User: How does a binder grip a site that mixes greasy strands, exposed backbone and a charged tail? The target is Bifidobacterium adolescentis RuvB, a subunit of the Holliday junction branch migration complex.

Target: MKRTIMTNTDTFEQPNTGANEESLRMVSAAPVGNEPVSDEELRPHILEGFIGQPRLKAQLQLFLDAARKRDVPPDHILLAGPPGLGKTTLAMIVANELEVPIRVTSGPAIQHAGDLASILSSLDAGEVLFIDEIHRLPRAAEELLYIAMEDFRVDVMVGKGPGASSIPLTLPRFTVIGATTREGMLPSPLRARFGFTAHLDFYPHEELEKLIERSSAVLGIQLEDGAARQLAMRSRGTPRIANRLLRRVRDWAIVHDLESVRPDDVKEALALYQIDTEGLDRLDIAVLKAIVTNFNGGPVGLNNLAAMVGEESETVETVCEPYLVREGFLIRTPKGRVATRKAWEHLGITPDESAYDVNEMS

Starting 72-residue minibinder: SVRVSEKAVEKMRAYLRELIAKYSDPDDLAKEISENWFSEYAEEYAPNLTEKQKNVLLVKFVELFNELIDEM

Modelled complex:
């Protein structure tokens, strides 16, 4: 057997870069294109600088203070709530406040248990591992993860099938921060490994205005009185959407050689992207129209609704429906999705006698 | 964070092909790797690595081994 002598430089990679683009939908809470990189410019680095979520901030501050006094890595943290509310930012703040490194990954990025084993084996003591969309981990990776979270150990499987062998690896103590939009989809063994679960809520317009004003200062945009409010009204209670719309308003202001941005400038800029005063875009309107016009207000099943608008069921369910339900345009019933009076009024369509009425006994 | 370079992966793949060719049963090789990695194989091929670097290297080595036995 030949001996090979390798140096550490020859054996291990040096850092590199890459980027992807997925969607152009302005009101999607999911990140698009190189947005994760450009969002870094707007992120606060300490908990005090994080705008909104006052109850969560108080709980998290107490949790971090206790971990510092005990001089150990904190318990694992689960961040639950709709997309775009700052879960990644909070994870980075936690790591920064603890003065430890952070590793960022996602459920979709981990396709096999081996992928997770590779990540875990490379963690430093006290390092934070952030897993976005943790509910999307494959079953085998989930099982490996919650064992590692409890025992700080991973078994590496050599070979396949009944003849496979295992090598136990001892890991340093680390902290997992999981983020999910679907807390109920986590299996009990994994959920039990989190010592702290925080629920993120949509932003009230007033807090979103403060966030927009801070972001505008960072981006070098002069907002006149009322402009931040116009952005906040259309941002669906979501910081990621607010910052995305603010960047589109910046672009519009540059093209029009504006020294400052008035409320009417915001309205005009966002009209180009077909975003209405309630923050509904073309797809949201198509969903409501399909229910109202093709199904006489409902009820209609998710699969039929998605097919009608030419979208995947997951897109309709995760991107459109949460906001439409929250704002009272849409109701989920045991028989399917039903448009409300607010939806009919917003579309300017008058229901006839055959329209479904959620308030009547049938 | 620590990742195994592509140069090292290609050398490791070539080495694993030689090892697999020498063993009649890949399960016997898998067992030997599992029993002896930290005491024999890691020190022989990458001396002076930290325990973390040895763990990272082992995970990649096993990943490549498992890939190659699937090709058979």
């Amino acid at each position: 057997m030949k001996r090979t002598i390798m140096t550490n430089t020859d054996t291990f990679e040096q850092p590199n870069t890459g980027a992807n683009e997925e969607s152009l939908r302005m009101v999607s809470a999911a990140p698009v294109g190189n947005e994760p990189v450009s969002d870094e410019e707007l992120r606060p680095h300490i908990l005090e600088g994080f705008i909104g979520q006052p109850r969560l901030k108080a709980q998290l501050q107490l949790f971090l203070d206790a971990a510092r006094k005990r001089d150990v890595p904190p318990d694992h943290i689960l961040l639950a709530g709709p997309p775009g509310l700052g879960k990644t930012t909070l994870a980075m703040i936690v790591a920064n406040e603890l003065e430890v490194p952070i590793r960022v990954t996602s459920g979709p990025a981990i396709q096999h248990a081996g992928d997770l084993a590779s990540i875990l084996s490379s963690l430093d003591a006290g390092e934070v591992l952030f897993i976005d969309e943790i509910h999307r981990l494959p079953r085998a990776a989930e099982e490996l993860l919650y064992i590692a979270m409890e025992d700080f150990r991973v078994d590496v499987m050599v070979g396949k099938g009944p003849g496979a062998s295992s090598i136990p690896l001892t890991l340093p103590r680390f902290t997992v921060i999981g983020a999910t939009t679907r807390e109920g989809m986590l299996p009990s063994p994994l959920r039990a490994r989190f010592g702290f679960t925080a629920h993120l809520d949509f932003y009230p317009h007033e807090e979103l205005e403060k966030l927009i004003e801070r972001s505008s200062a960072v981006l070098g945009i002069q907002l006149e009185d009322g402009a931040a409010r116009q952005l906040a009204m259309r941002s669906r209670g979501t910081p990621r959407i607010a910052n995305r719309l603010l960047r589109r308003v910046r672009d519009w202001a540059i093209v029009h050689d504006l020294e400052s941005v008035r409320p009417d400038d915001v309205k005009e800029a966002l009209a180009l992207y077909q975003i209405d005063t309630e923050g509904l875009d073309r797809l949201d309107i198509a969903v409501l129209k399909a229910i109202v016009t093709n199904f006489n207000g409902g009820p209609v099943g998710l699969n039929n609704l998605a097919a009608m608008v030419g979208e995947e069921s997951e897109t309709v369910e995760t991107v459109c429906e949460p906001y439409l339900v929250r704002e009272g345009f849409l109701i989920r019933t045991p028989k399917g999705r039903v448009a409300t009076r607010k939806a009919w009024e917003h579309l300017g369509i008058t229901p006839d006698e055959s329209a479904y009425d959620v308030n009547e006994m049938s | 964070s620590v990742r195994v370079s592509e140069k090292a992966v290609e050398k490791m793949r070539a080495y694993l092909r030689e090892l697999i060719a020498k063993y009649s049963d890949p399960d016997d090789l898998a067992k030997e790797i599992s029993e002896n990695w930290f005491s024999e194989y890691a020190e022989e091929y990458a001396p002076n690595l930290t325990e973390k670097q040895k763990n990272v290297l082992l995970v990649k080595f096993v990943e490549l081994f498992n890939e190659l036995i699937d090709e058979m």

Reply: It must cover nonpolar surface while leaving polar groups with partners. Here, binder helices 2 and 3 meet the strands, while its opening loop and helix 1 meet the target's N-terminal tail. All structures and outcomes are computed, so experiments might disagree.

User: Binder loop residues V2 and S5 touch target F12, S5 hydrogen-bonds to the tail's backbone, and helix 1's K7 grazes target D10. Are V2→N, S5→N and K7→Y bad news for binding?

Reply: No, the predicted news is neutral, and the start remains the working design. None of the new residues holds a contact, suggesting those interactions are dispensable here.

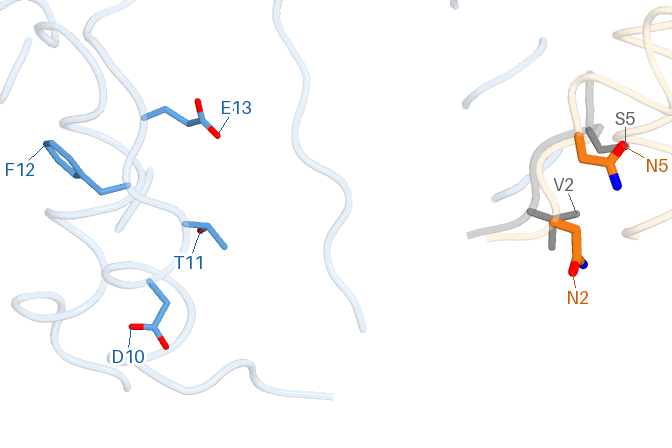
S5→N and V2→N near target D10 to E13, with old side chains gray, new ones orange and target residues blue. Each close-up shows one of several predicted models, with close polar atoms joined by dashes; a bond that most other predictions lack is treated as absent in the text.

User: Helix 1's K22 skims target M1. K22→Q: good idea or bad?

Reply: Neither, really. Modelled binding holds steady, and lysine stays. Glutamine makes no lasting contact, so this position probably contributes little.

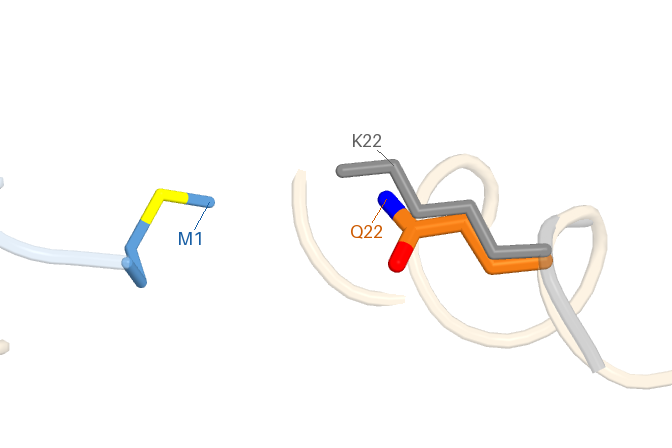
K22→Q beside target M1.

User: Helix 3's V56 rests on target F12, S121 and S122. Does V56→I gain or lose affinity?

Reply: Neither; predicted affinity is about unchanged, so valine stays. Isoleucine still meets target F12 and S122, and its similar branched shape likely does the same job.

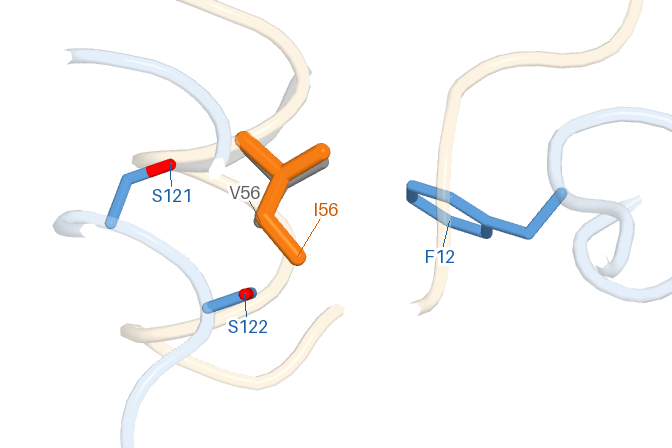
V56→I with target F12, S121 and S122.

User: Binder S5 holds the tail, helix 2's Y41 has no stable partner, and helix 3's V62 covers target V156 and V158. Do S5→D, Y41→E and V62→A spell trouble?

Reply: Yes, predicted binding suffers, and they are dropped. Neither acid engages the target, and alanine hardly reaches the strand. Lost hydrophobic packing is a plausible cause, though no substitution is isolated.

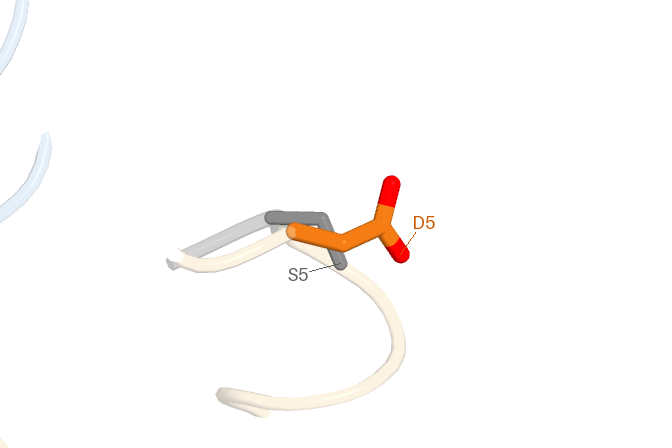
S5→D, with the old binder laid onto the new pose.

User: Helix 2's F38 lies against target L169. Is F38→H a good or bad idea?

Reply: Neither. Computed binding stays level, and phenylalanine remains. Histidine only grazes target I167, while binder N55 gains contact with target S121, perhaps compensating.

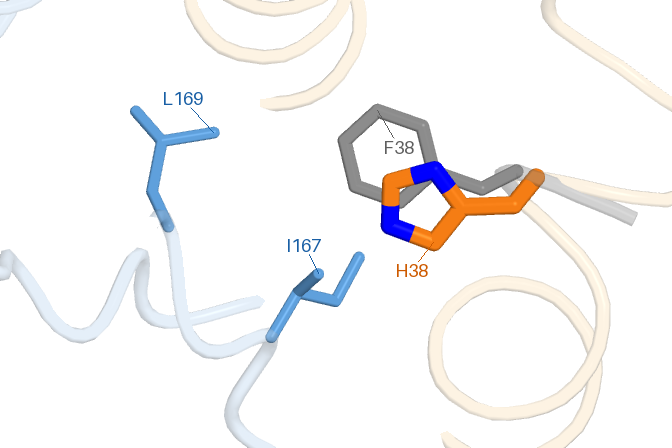
F38→H near target I167 and L169.

User: Binder V2 touches target F12, V4 brushes the tail, and helix 3's E63 sits near target D115. Do V2→L, V4→P and E63→N gain or lose affinity?

Reply: They gain predicted affinity, and this becomes the working design. Leucine and proline keep similar contacts, while asparagine hydrogen-bonds to target S118 and the backbone of G114. Trading repulsion between acids for hydrogen bonds may explain the gain, but all three change together.

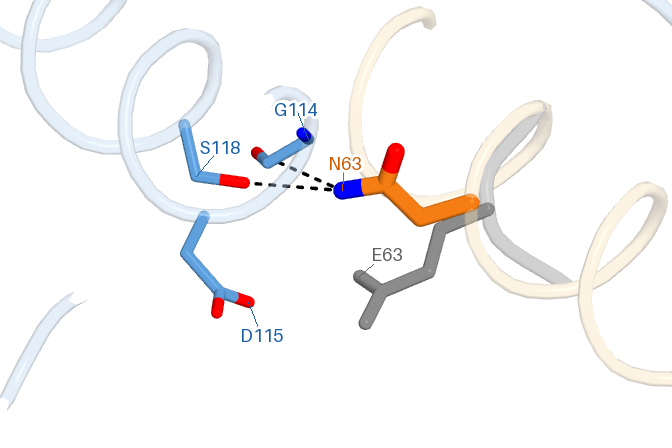
E63→N with target G114, D115 and S118.

User: Helix 1's A8 touches target T11. Is A8→L bad news?

Reply: No, the prediction is neutral, and alanine stays. Leucine finds no stable partner, so that small contact seems expendable.

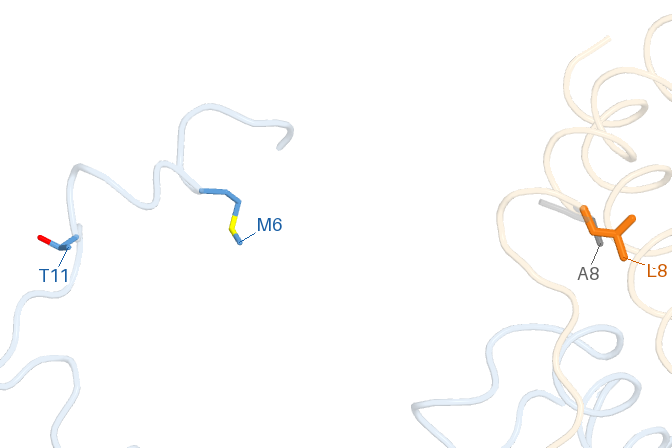
A8→L near target M6 and T11.

User: Binder K7 touches target M6 and salt-bridges D10. Helix 1's Y15 skims target R3, and helix 2's Y45 hydrogen-bonds through its backbone to target T11. K7→G, Y15→V and Y45→I: good idea or bad?

Reply: Bad idea; modelled binding drops, so they are discarded. All three positions lose contact, the binder shifts, and its loop loses hydrogen bonds to the tail. Glycine and branched side chains may unsettle these helices, though the blame cannot be divided.

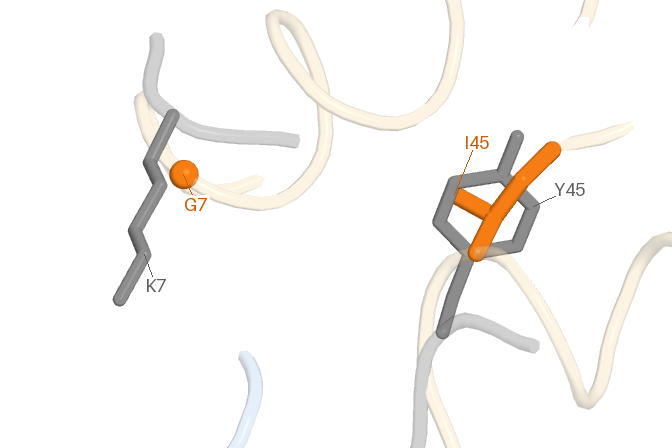
K7→G and Y45→I, with the old binder laid onto the new pose.

User: Helix 2's E44 salt-bridges target R3. Tell me whether E44→Q gains or loses affinity.

Reply: It gains computed affinity and joins the working design. Glutamine only brushes target M1 through M6, while binder Y15 meets target M1 and binder F38 reaches target I167. That added packing may outweigh the lost salt bridge.

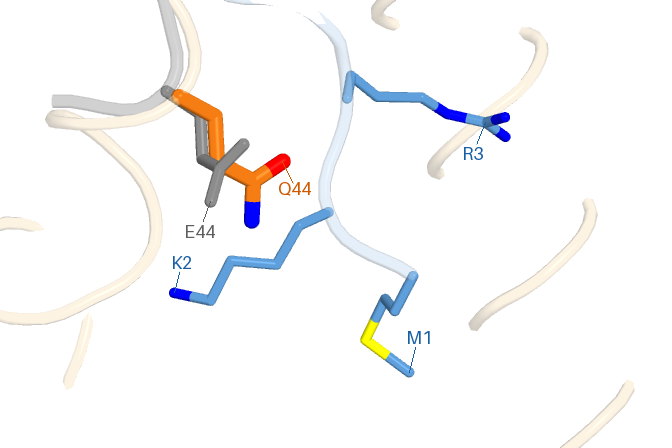
E44→Q beside target M1, K2 and R3.

User: Helix 3's Q53 rests on target F12. Does Q53→E spell trouble?

Reply: Yes, predicted binding suffers, so glutamine stays. Glutamate holds no contact, and the binder's loop loses packing and hydrogen bonds to the tail. Target D10 and E13 may repel the new charge.

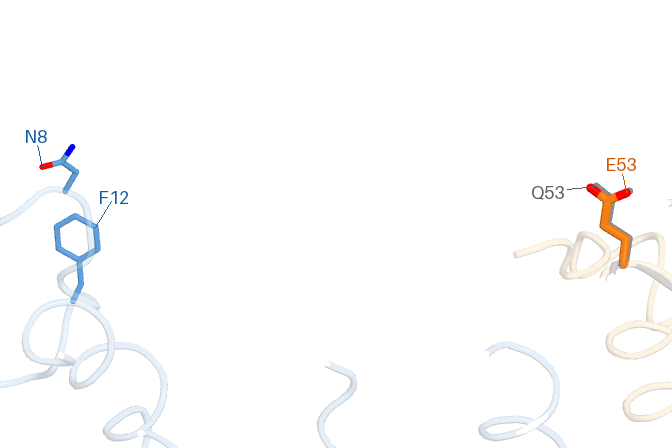
Q53→E near target N8 and F12.

User: Binder S1 grazes target R103, helix 2's I33 covers target V158, and binder Q53 meets target F12. S1→G, I33→L and Q53→E: good idea or bad?

Reply: Bad idea; computed binding falls, and none is kept. The binder moves, glycine and glutamate lack partners, and leucine merely skims target V158 and I167. Q53→E, unfavorable alone, could account for the loss.

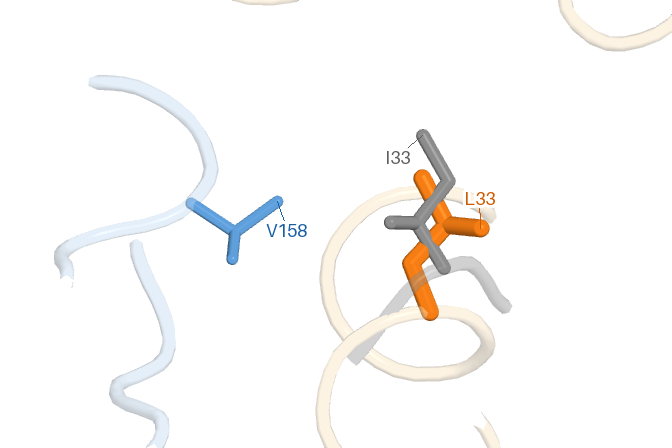
I33→L beside target V158.

User: Binder L2, K7 and V62 contact target F12, M6 and the V156/V158 pair, respectively. Do L2→Q, K7→Q and V62→I gain or lose affinity?

Reply: They lose a great deal of predicted affinity and are rejected. Isoleucine keeps its partners, but both glutamines disengage and the binder shifts. A loosened tail or crowding at the strand could be responsible.

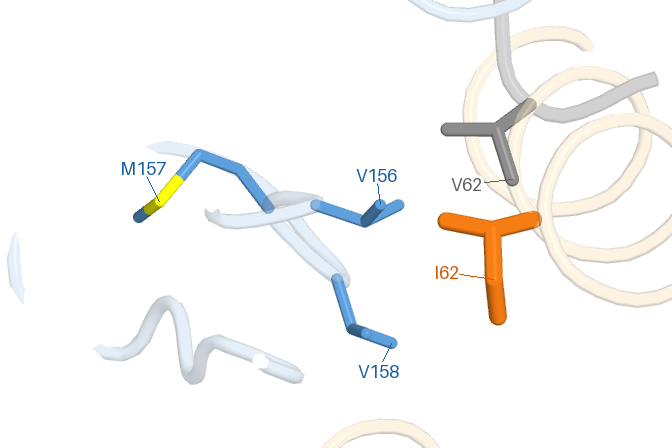
V62→I with target V156, M157 and V158.

User: Helix 2's A30 sits against target V158. Is A30→N bad news?

Reply: Yes, modelled binding suffers, and alanine stays. Asparagine keeps that contact and hydrogen-bonds to target G163's backbone, but binder F38 and D70 lose packing against target I167 and K160, respectively. The larger side chain may disturb a close fit.

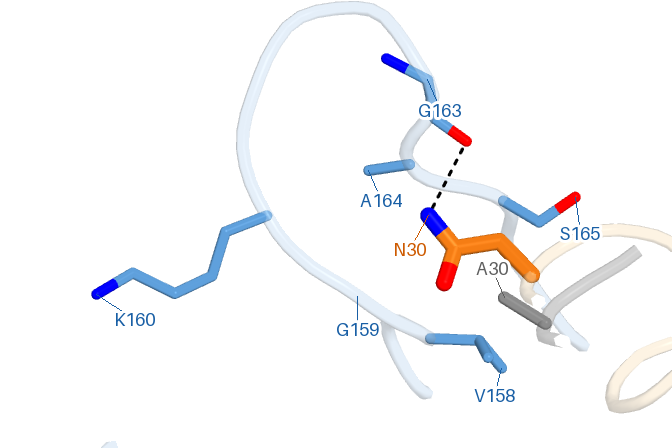
A30→N near target V158, K160 and G163.

User: Binder R3 pairs backbones with target E13, helix 2's D27 touches target G163, and helix 3's V59 covers target A117 and S118. R3→Y, D27→T and V59→I: good idea or bad?

Reply: Bad idea; predicted binding drops sharply, so none carries forward. Those contacts persist, tyrosine hydrogen-bonds to target R103, and isoleucine also reaches target V156 and L169. Binder N63 loses its bond to target S118, possibly through crowding, but the contacts don't explain so large a loss.

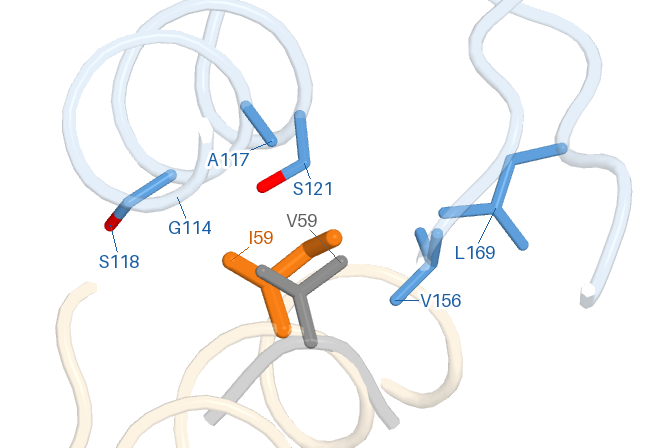
V59→I among target A117, S118, V156 and L169.

User: Binder Y15, helix 2's S34 and Q53 touch target M1, I167 and F12, respectively. Do Y15→F, S34→G and Q53→E gain or lose affinity?

Reply: They lose computed affinity, and the working design stands. Phenylalanine and glutamate hold nothing, while glycine only brushes target S165 and I167. Q53→E is again a suspect, leaving the others' effects unclear.

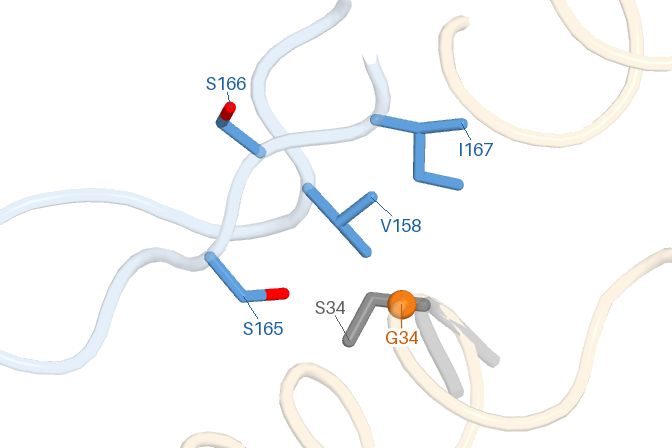
S34→G near target V158 and S165 to I167.

User: Binder S1 skims target R103, binder R3 pairs with target E13, and Q44 brushes the tail. Are S1→M, R3→Y and Q44→K bad news?

Reply: Yes, predicted binding suffers, and they are dropped. Methionine settles against target R103, but tyrosine and lysine lack stable contacts. Target K2 and R3 may repel the lysine, though its effect isn't isolated.

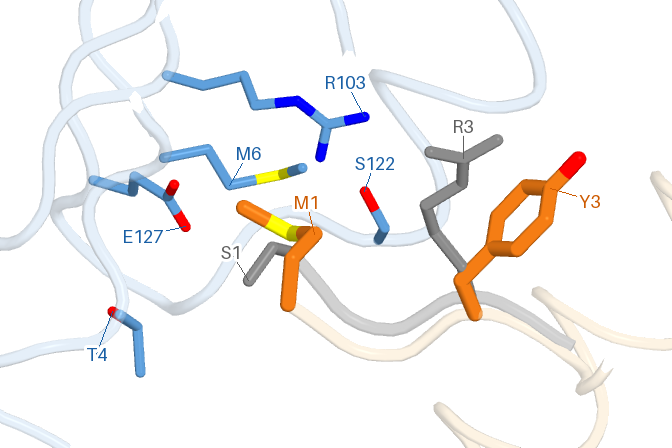
R3→Y and S1→M near target T4, M6 and R103, with the old binder laid onto the new pose.

User: Helix 3's F65 covers target V158 and G159. F65→L: good idea or bad?

Reply: Bad idea; modelled binding plunges, so phenylalanine stays. Leucine scarcely reaches target V158, the binder shifts, and its loop loses tail contacts. The aromatic ring probably helps seat the whole binder.

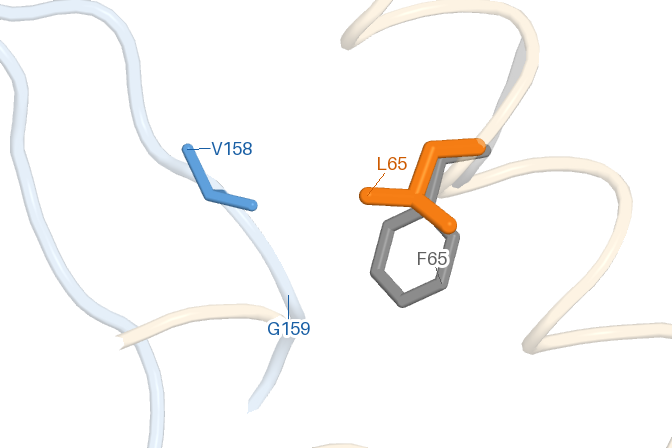
F65→L beside target V158 and G159.

User: Which design comes out best overall?

Reply: The one carrying V2→L, V4→P, E44→Q and E63→N. It is predicted to bind better than the start, with a confidently modelled interface.

Final design: SLRPSEKAVEKMRAYLRELIAKYSDPDDLAKEISENWFSEYAEQYAPNLTEKQKNVLLVKFVNLFNELIDEM

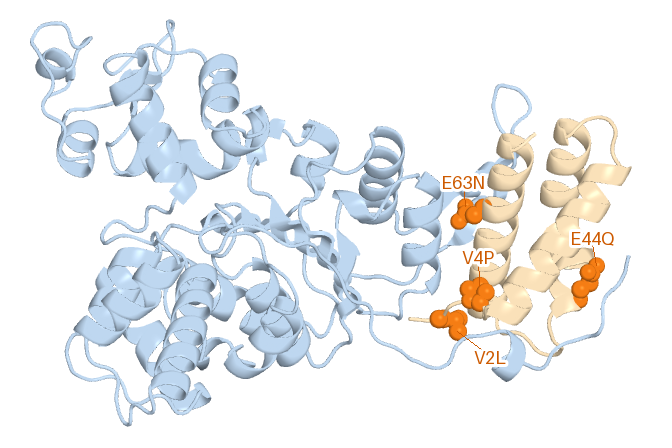
The final complex, with the target pale blue, the binder pale orange and side chains that differ from the start as orange spheres.

User: What does this target want from a binder?

Reply: The predictions favor closely fitted nonpolar cover around target V158, especially an aromatic ring at binder position 65 and a small side chain at 30. Valines at 59 and 62 look worth keeping, though that evidence comes from combined substitutions.

They also favor neutral amides near the target's charges: binder Q53 against target F12, Q44 beside the tail's basic end, and probably N63 bonding to target G114 and S118. They disfavor an acid at 53, leucine at 65 and asparagine at 30, where even an extra hydrogen bond comes with weaker predicted binding.